A protein surface that mixes greasy side chains with small hydroxyl groups and charges poses a chemical problem: a binder has to cover the nonpolar parts without stranding the polar ones away from water. One such site lies on tRNA 2-(methylsulfanyl)-N(6)-isopentenyladenosine(37) hydroxylase from Pseudomonas putida, the target here for a 91-residue minibinder. All structures and outcomes are computed, with effects on binding inferred from models of the complex rather than measured.

Target sequence: MSLIPEIDAFLGCPTPDAWIEAALADQETLLIDHKNCEFKAASTALSLIAKYNTHLDLINMMSRLAREELVHHEQVLRLMKRRGVPLRPVSAGRYASGLRRLVRAHEPVKLVDTLVVGAFIEARSCERFAALVPHLDEELGRFYHGLLKSEARHYQGYLKLAHNYGDEADIARCVELVRAAEMELIQSPDQELRFHSGIPQALAA

Starting binder: GDEEKVELLYRKESEFLYYALLYFVRLYMKSSDEETRRALYFAQRTFARLLGLTDEELQEMIDGYNPADDGLFDFNEVFEEFMDFDDGFGR

Folding the sequences together gives this model.
């Protein structure tokens, strides 16, 4: 269960037990993909700054977010080294690209939709860290517990920015559309385990 | 093999961070808002550390900033090239 009731209400579904079982059975892939996701979260935040470089609130919040995500990326790498998890290529999952397809193409709604999608990505990350913590060893559980607090702040930051730039009614409509798509990406069968994947059919070694 | 792909990923991530650092120096030097400048500076320190740059090397980059050089790259293009690489990675 999520540590933040607001996030539970924001998301359309909890992480399926079958995904948790798959993640626990392949913690190496989970960590490698998690490391990759942290870097991609930072790079996405940096791209927003570049695209909207006159939006001072956005620059401030996204630069802080990007820095934190890169620190998390570094921390996952150090944890992997301590645990003997080898670096190997792990391709991107379907989740982020699947949600990006919902983003409208024109301004100002493009920015607002992008921020709402960001809020969902962070909310799901927070919920998945919380779902995993009770099943993990003490070291990894404490690490993930610390990360979920950061993801909750990032969720709140993305949503606050969306409300700074968007219409309340339009945001509510966008949230409903993204929630439905997000539920489908989380609940439906997927090819491989990734941090934000659906339910994997098989795990590659 | 896998080692070559991982090394390529590391190189692409480092290139991205290097341009991000240059872009953040540009934004830092152009911003007058104190809270924003502070956030940009802390981000520059993080990028530099990940790139293996010393504090002195970072300061040299800041001191050497020239606005005439802003046209030498477009960070949006840098990001799109990285995302195109990432979309194909591991396939």
């Amino acid at each position: 269960m999520s540590l933040i009731p607001e996030i539970d209400a924001f998301l359309g579904c909890p992480t399926p037990d079958a995904w948790i079982e798959a993640a626990l059975a392949d913690q190496e892939t989970l960590l490698i993909d998690h490391k990759n996701c942290e870097f991609k979260a930072a790079s996405t935040a940096l791209s927003l700054i570049a695209k909207y470089n006159t939006h001072l609130d956005l620059i401030n919040m996204m630069s802080r977010l990007a820095r934190e995500e890169l620190v998390h990326h570094e921390q996952v790498l150090r944890l992997m080294k301590r645990r003997g998890v080898p670096l190997r290529p792990v391709s991107a999952g379907r989740y982020a690209s699947g949600l990006r397809r919902l983003v409208r193409a024109h301004e100002p709604v493009k920015l607002v939709d992008t921020l709402v999608v960001g809020a969902f990505i962070e909310a799901r990350s927070c919920e998945r860290f919380a779902a995993l913590v009770p099943h993990l060893d003490e070291e990894l559980g404490r690490f993930y517990h610390g990360l979920l607090k950061s993801e909750a702040r990032h969720y709140q930051g993305y949503l606050k920015l969306a409300h700074n730039y968007g219409d309340e009614a339009d945001i509510a409509r966008c949230v409903e559309l993204v929630r439905a798509a997000e539920m489908e990406l989380i609940q439906s069968p997927d090819q491989e385990l990734r941090f934000h994947s659906g339910i994997p059919q098989a795990l590659a070694a | 093999g896998d080692e070559e792909k991982v090394e390529l990923l590391y190189r692409k991530e480092s290139e991205f961070l290097y341009y991000a650092l240059l872009y953040f120096v540009r934004l830092y030097m152009k911003s007058s808002d104190e809270e924003t400048r502070r956030a940009l500076y802390f981000a520059q320190r993080t990028f530099a550390r990940l790139l293996g740059l010393t504090d002195e090397e970072l300061q040299e980059m800041i001191d050497g900033y020239n606005p005439a050089d802003d046209g030498l790259f477009d960070f949006n293009e840098v990001f799109e090239e990285f995302m195109d690489f990432d979309d194909g990675f591991g396939r």

The binder's first, second and fourth helices meet a helical face of the target that includes F39, L46 and L70, while both ends of the binder reach the target loop around P89. Each trial alters the current lead, the best design so far, beginning with this starting sequence.

Trial 1 combines T36Y and L50F in the second helix, and predicted binding stays about the same. Y36 rests against target L56 and I59, which threonine only grazed, and hydrogen bonds to the backbone of target N53. F50 keeps target L70 but trades E74 for F39 and H73, and binder R49 loses its salt bridge to target E74. Gains and losses may cancel, and neither substitution is kept.

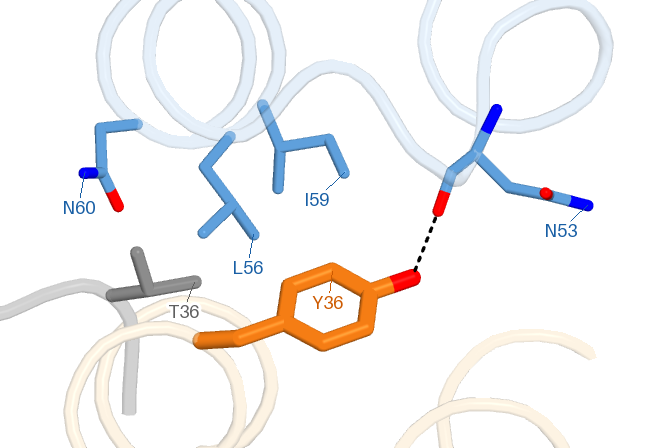
T36Y is shown with the old side chain in gray, the new one in orange, and target N53, L56, I59 and N60 in blue. Only one of the repeated predictions is pictured each time, with dashes for its possible hydrogen bonds; the text goes by what most predictions agree on, which may be fewer bonds.

Trial 2 makes N76D in the fourth helix, which is expected to hurt greatly. Both side chains only brush target S47, A50 and K51, so direct contacts explain little. Elsewhere, binder F75 leaves target A50 and binder R49 loses its salt bridge. A carboxylate may be costly to shield from water here. The current lead stands.

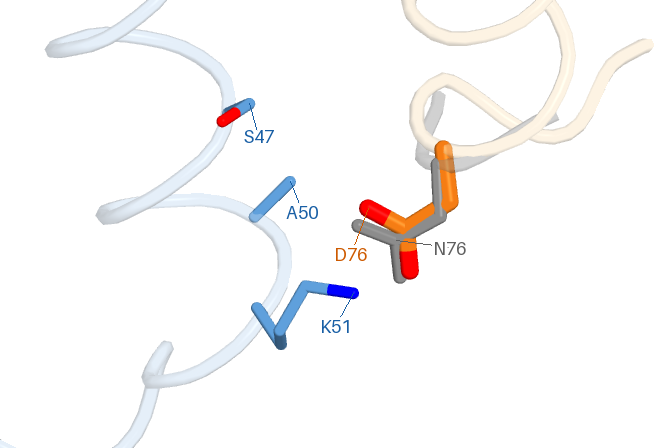
N76D is shown beside target S47, A50 and K51.

Trial 3 pairs E13Y in the first helix with F89S in the tail loop, and the variant is predicted to bind far more weakly. Binder E13 had lain against target F39, and binder F89 against target P89. The variant cannot be placed reliably, so crowding at 13 and loss of the ring at 89 are only possible causes. Both substitutions are dropped.

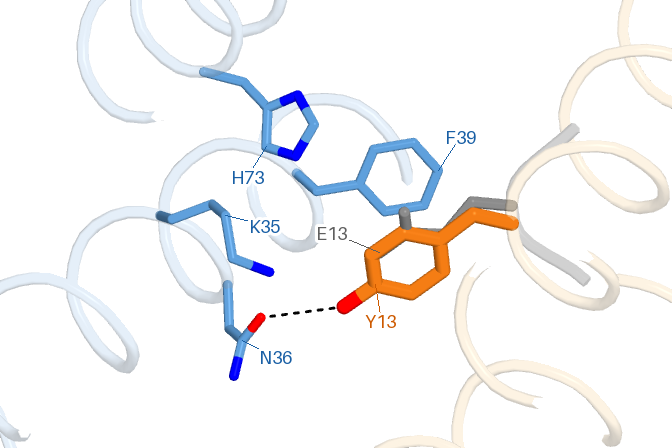
E13Y is shown with target K35, N36, F39 and H73.

In trial 4, E13F with T46I is expected to hurt badly. Binder T46, in the second helix, had leaned on target R67, and both substitutions replace polar groups with hydrocarbon. The modelled arrangement is too uncertain to supply new contacts, though an aromatic residue at 13 is a suspect shared with trial 3. Neither is retained.

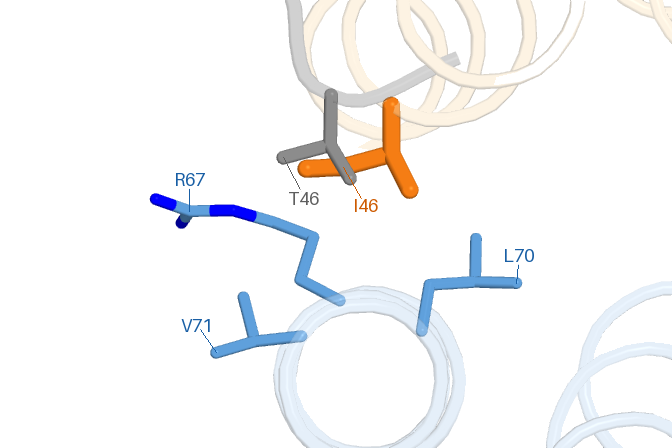
T46I is shown with target R67, L70 and V71.

Trial 5 tests F79N alone, and predicted binding is much weaker. From the fourth helix, phenylalanine had spread across target S43, T44 and S47. Asparagine gives up that coverage for a hydrogen bond to S47. These small polar residues apparently make a shelf better served by a broad ring than by a short amide, and the current lead is unchanged.

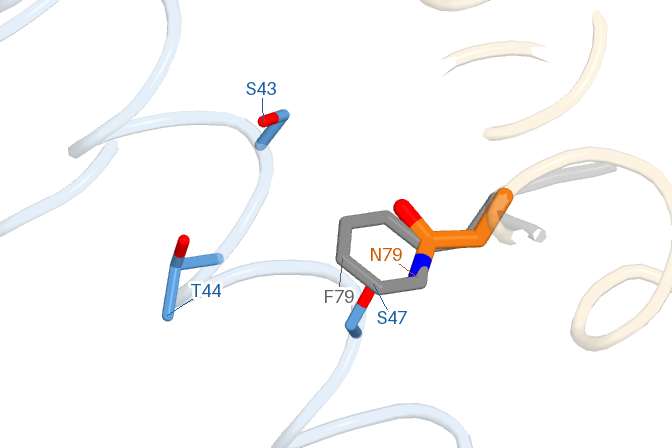
F79N is shown against target S43, T44 and S47.

Trial 6 brings together F24L and F79Y, and the design is predicted to bind more tightly. Y79 preserves the ring's coverage and adds a hydrogen bond to target T44. In the first helix, L24 loses target I49 and only skims L46, while binder E13 gains a salt bridge to target K35. The added hydroxyl is a plausible contributor, but the substitutions are not tested apart. Both enter the current lead.

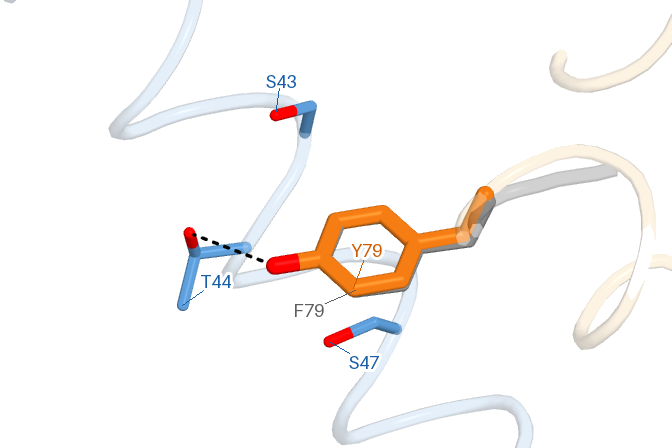
F79Y is shown against target S43, T44 and S47.

Trial 7, F89Y in the tail loop, is expected to help slightly. Either ring lies against target P89, a favorable kind of pairing because proline's ring hydrogens interact well with an aromatic face. No new contact accounts for the small gain. Y89 is carried forward.

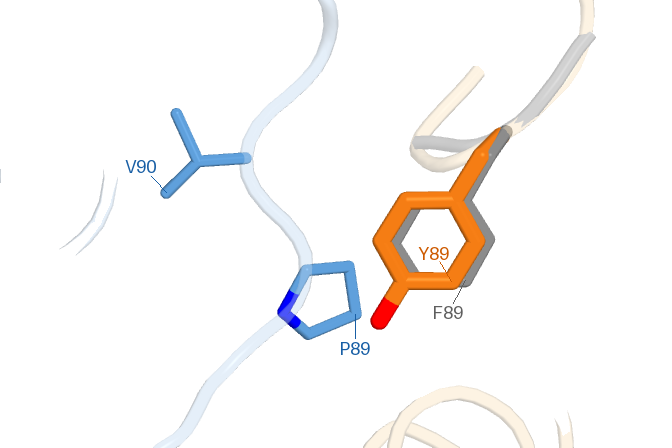
F89Y is shown beside target P89 and V90.

With F75Y and G90L, the variant in trial 8 is predicted to bind far more weakly. In the fourth helix, Y75 keeps target L46 and A50, adds S47 and hydrogen bonds to the backbone of S43. In the tail, L90 covers target P89, V90 and S91, where glycine made little contact. However, binder D2 and K5 lose target P89, and binder V6 loses target L87. The added bulk may displace the start of the first helix, and the pair is discarded.

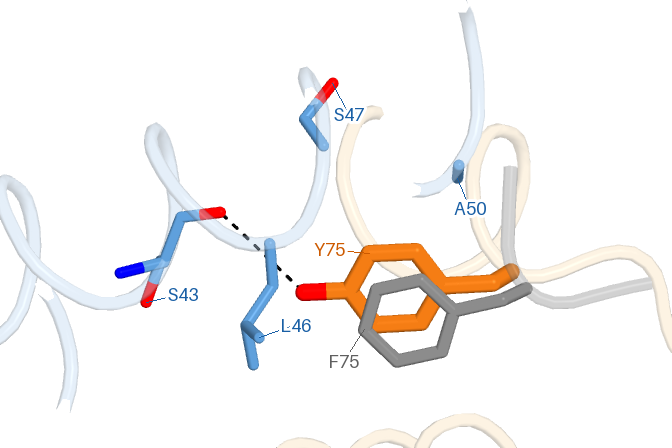
F75Y is shown with target S43, L46, S47 and A50.

Trial 9 introduces F75N and Y79V, which are expected to hurt severely. The original rings covered target L46 and A50 and the neighboring S43, T44 and S47. No dependable model of the complex emerges, but shrinking both probably strips the fourth helix of much of its contact surface. The current lead keeps its rings.

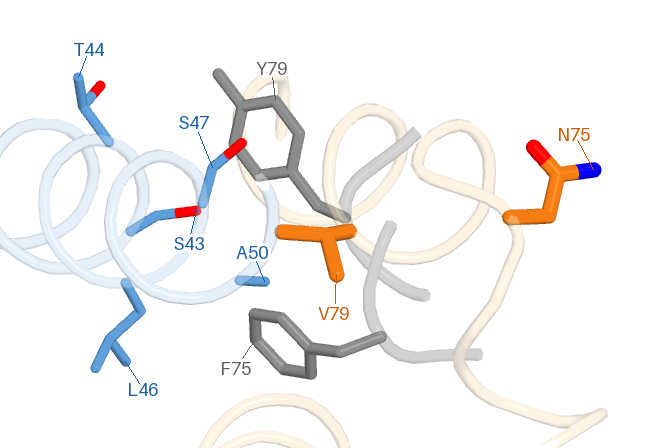
Y79V and F75N are shown with target S43, T44, L46, S47 and A50.

Trial 10 combines A43E with F75D, and much weaker binding is predicted. Binder A43, in the second helix, had touched target S63, and binder F75 had covered target L46 and A50. Where the new side chains settle is unclear, though burying a carboxylate at either spot could be expensive. Neither substitution survives.

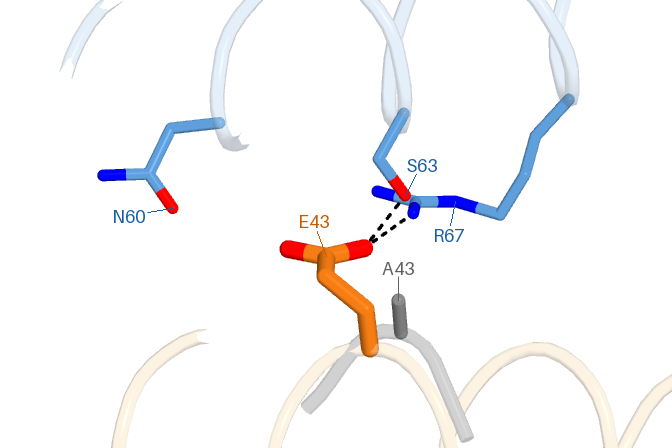
A43E is shown near target N60, S63 and R67, with the old binder laid onto the new pose.

In trial 11, A20M and Y79F together are expected to hurt greatly. In the first helix, A20 had touched target L46, and methionine extends to F39 and S43 as well, while binder L17 loses target F39 and L70. F79 covers the same residues as tyrosine. Methionine may crowd its neighbors, but the missing hydroxyl could also matter. The current lead stays.

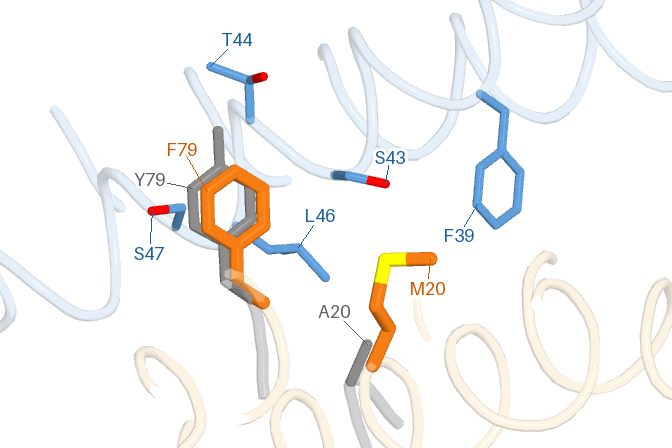
Y79F and A20M are shown with target F39, S43, T44, L46 and S47.

Trial 12 makes E13K and L40Q, giving a design predicted to bind far more weakly. Lysine reverses the charge at a position that lay against target F39, near K35. Glutamine puts an amide where the second helix's leucine met target I59. Repulsion and lost hydrophobic contact are both plausible, but there is no trustworthy placement to check them against. Both are set aside.

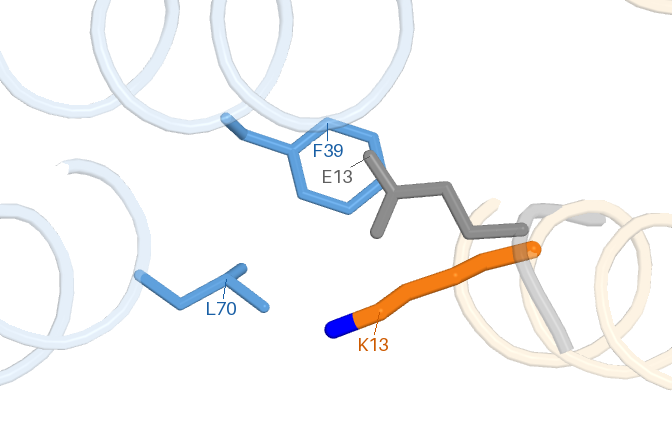
E13K is shown near target F39 and L70, with the old binder superimposed on the new pose.

Trial 13 pairs N76V with Y79N and is expected to hurt badly. Binder N76 had made only glancing contact, whereas Y79 covered target S43, T44 and S47. The new geometry is uncertain and valine's share unknown, but the result agrees with trial 5, where asparagine at 79 was enough for a large predicted loss. The pair is not kept.

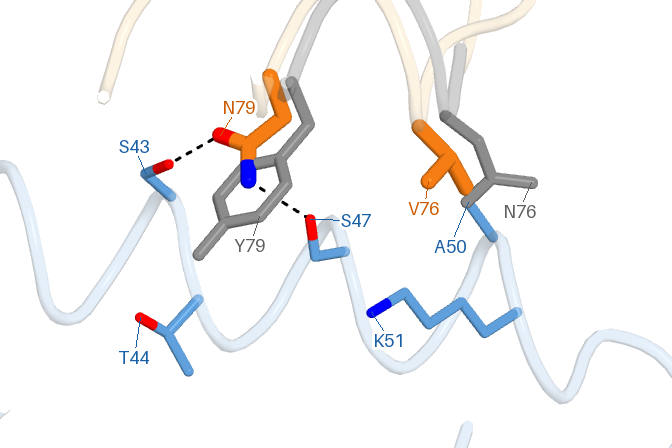
Y79N and N76V are shown with target S43, T44, S47, A50 and K51.

After A43L and D86M in trial 14, the design is predicted to bind slightly more tightly. L43 reaches beyond target S63 to A66 and R67. In the fourth helix, M86 gives up aspartate's salt bridge to target K40 but lies along both K40 and N36. Binder T36 gains a hydrogen bond to target N60, while binder E35 loses its salt bridge to target R64. Broader nonpolar contact seems to narrowly outweigh the lost ion pairs, and both substitutions join the current lead.

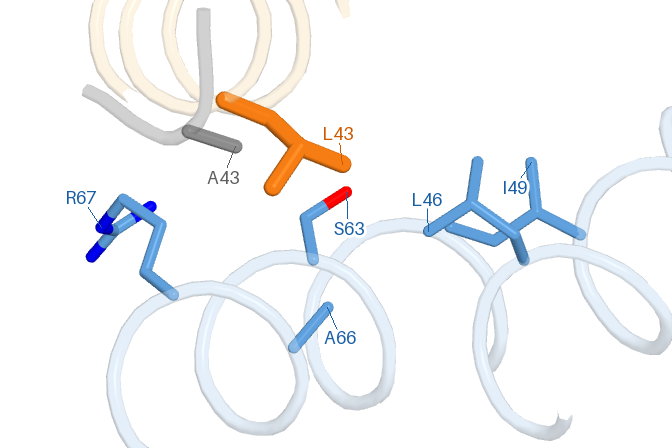
A43L is shown with target L46, I49, S63, A66 and R67.

Trial 15 tries K5M in the first helix and G90S in the tail, with no appreciable change in predicted binding. M5 touches target P89 as lysine did. S90 settles against that proline and hydrogen bonds to the backbone of target S91, perhaps merely replacing a bond to water. Neither is adopted.

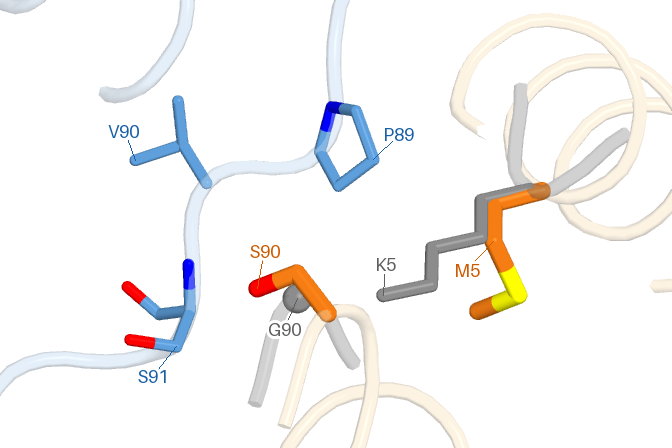
G90S and K5M are shown beside target P89, V90 and S91.

Trial 16, E13L with L50H, is expected to hurt. L13 still meets target F39 but cannot form the salt bridge to K35. H50 stays on target L70 and hydrogen bonds to its backbone, yet loses contact with E74. The cost could come from the lost charge pair, from a more polar residue at 50, or from both. The current lead is retained.

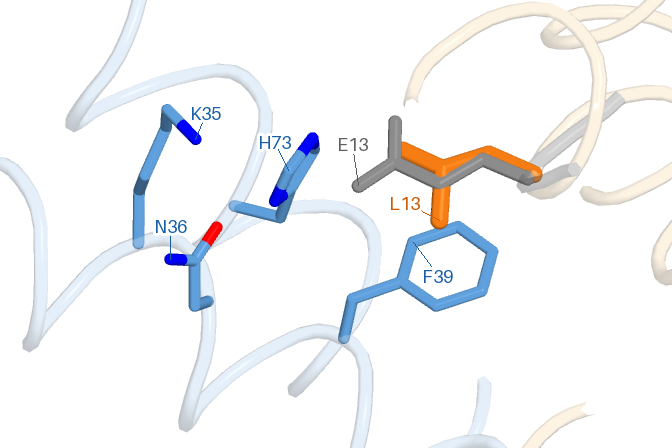
E13L is shown with target K35, N36, F39 and H73.

In trial 17, E13Q and Y89F leave predicted binding essentially level. Q13 holds on to target F39 without the salt bridge, and F89 sits on target P89 as tyrosine did. Unless the effects offset each other, neither the charge at 13 nor the hydroxyl at 89 appears to contribute much. E13 and Y89 remain.

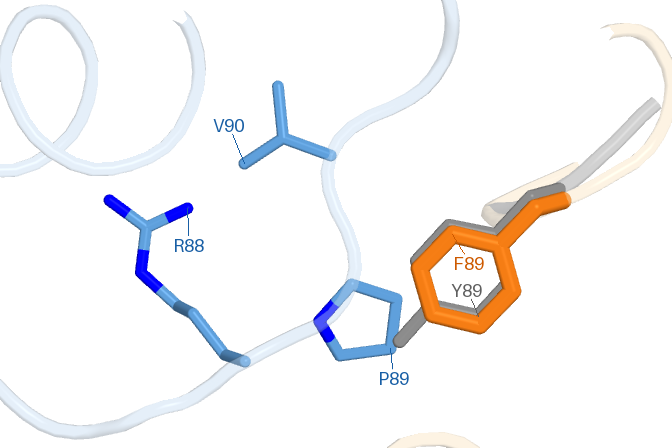
Y89F is shown beside target R88, P89 and V90.

Trial 18 makes F42G in the second helix and is expected to be neutral. The ring had rested on target R67, which glycine scarcely reaches. That contact seems dispensable, possibly because binder L43 and T46 also meet the arginine. With nothing gained, F42 stays.

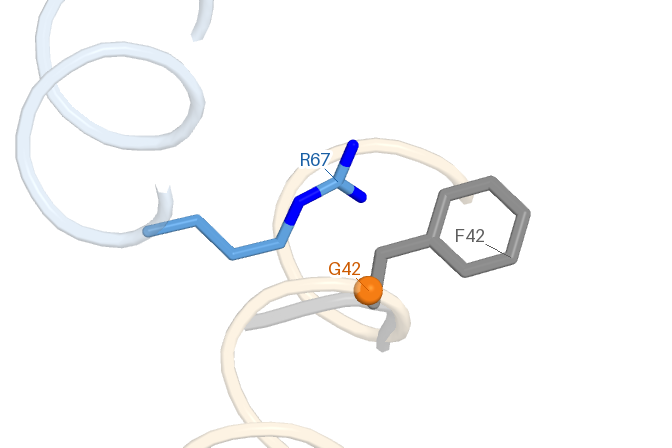
F42G is shown next to target R67.

Trial 19 places K5F and F16L in the first helix, and the variant is predicted to bind more weakly. F5 touches target R88 as well as P89, but binder D2 loses target P89 and binder V6 loses target R88. L16 meets target F39 and S43 as before, with a smaller, nonaromatic surface. Either displaced neighbors or thinner coverage could explain the loss, and neither substitution is kept.

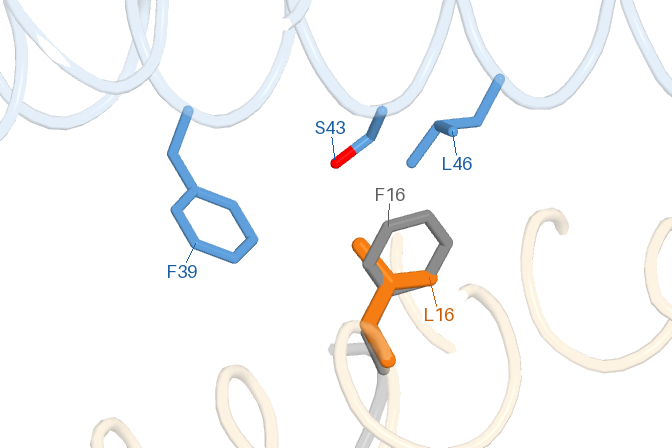
F16L is shown with target F39, S43 and L46.

The best design overall is the one from trial 14, which carries F24L, A43L, F79Y, D86M and F89Y and is predicted to bind far more tightly than the start.

Final binder: GDEEKVELLYRKESEFLYYALLYLVRLYMKSSDEETRRALYFLQRTFARLLGLTDEELQEMIDGYNPADDGLFDFNEVYEEFMDFMDGYGR

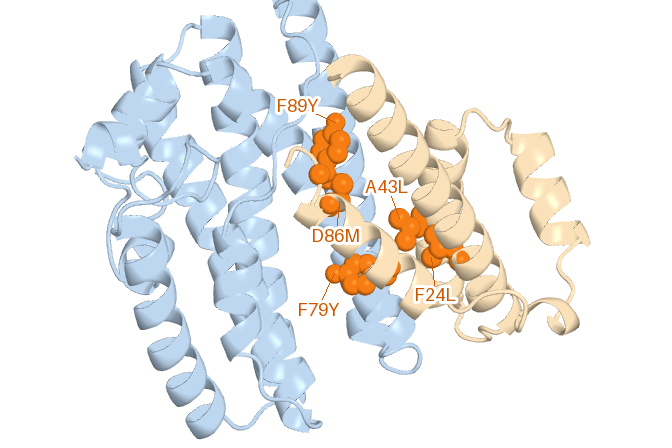
The whole final complex is shown with the target in pale blue, the binder in pale orange, and side chains that differ from the start as orange spheres.

The predictions favor a binder that lays broad side chains across the target's helical face. The clearest need is an aromatic ring at binder position 79, over target S43, T44 and S47, with tyrosine in the best design. Paired substitutions also support keeping binder F75 on target L46 and A50, binder F16 on target F39, a small residue at 20, and leucines at 40 and 50 against target I59 and L70. Binder L43 and M86 are modestly favored as a pair. At binder position 89, a ring suits target P89, with tyrosine at most slightly ahead. Position 13 accepts glutamate or glutamine, and position 42 can do without its ring.

The predictions argue most directly against asparagine at binder position 79 and aspartate at 76. With less certainty, because these changes came in pairs, they disfavor polar replacements at 75, glutamate at 43, aromatic residues, leucine or lysine at 13, and bulky groups at 5, 20 or 90 that may displace their neighbors. An extra hydrogen bond is no assurance of tighter predicted binding here, especially when it comes at the expense of existing packing.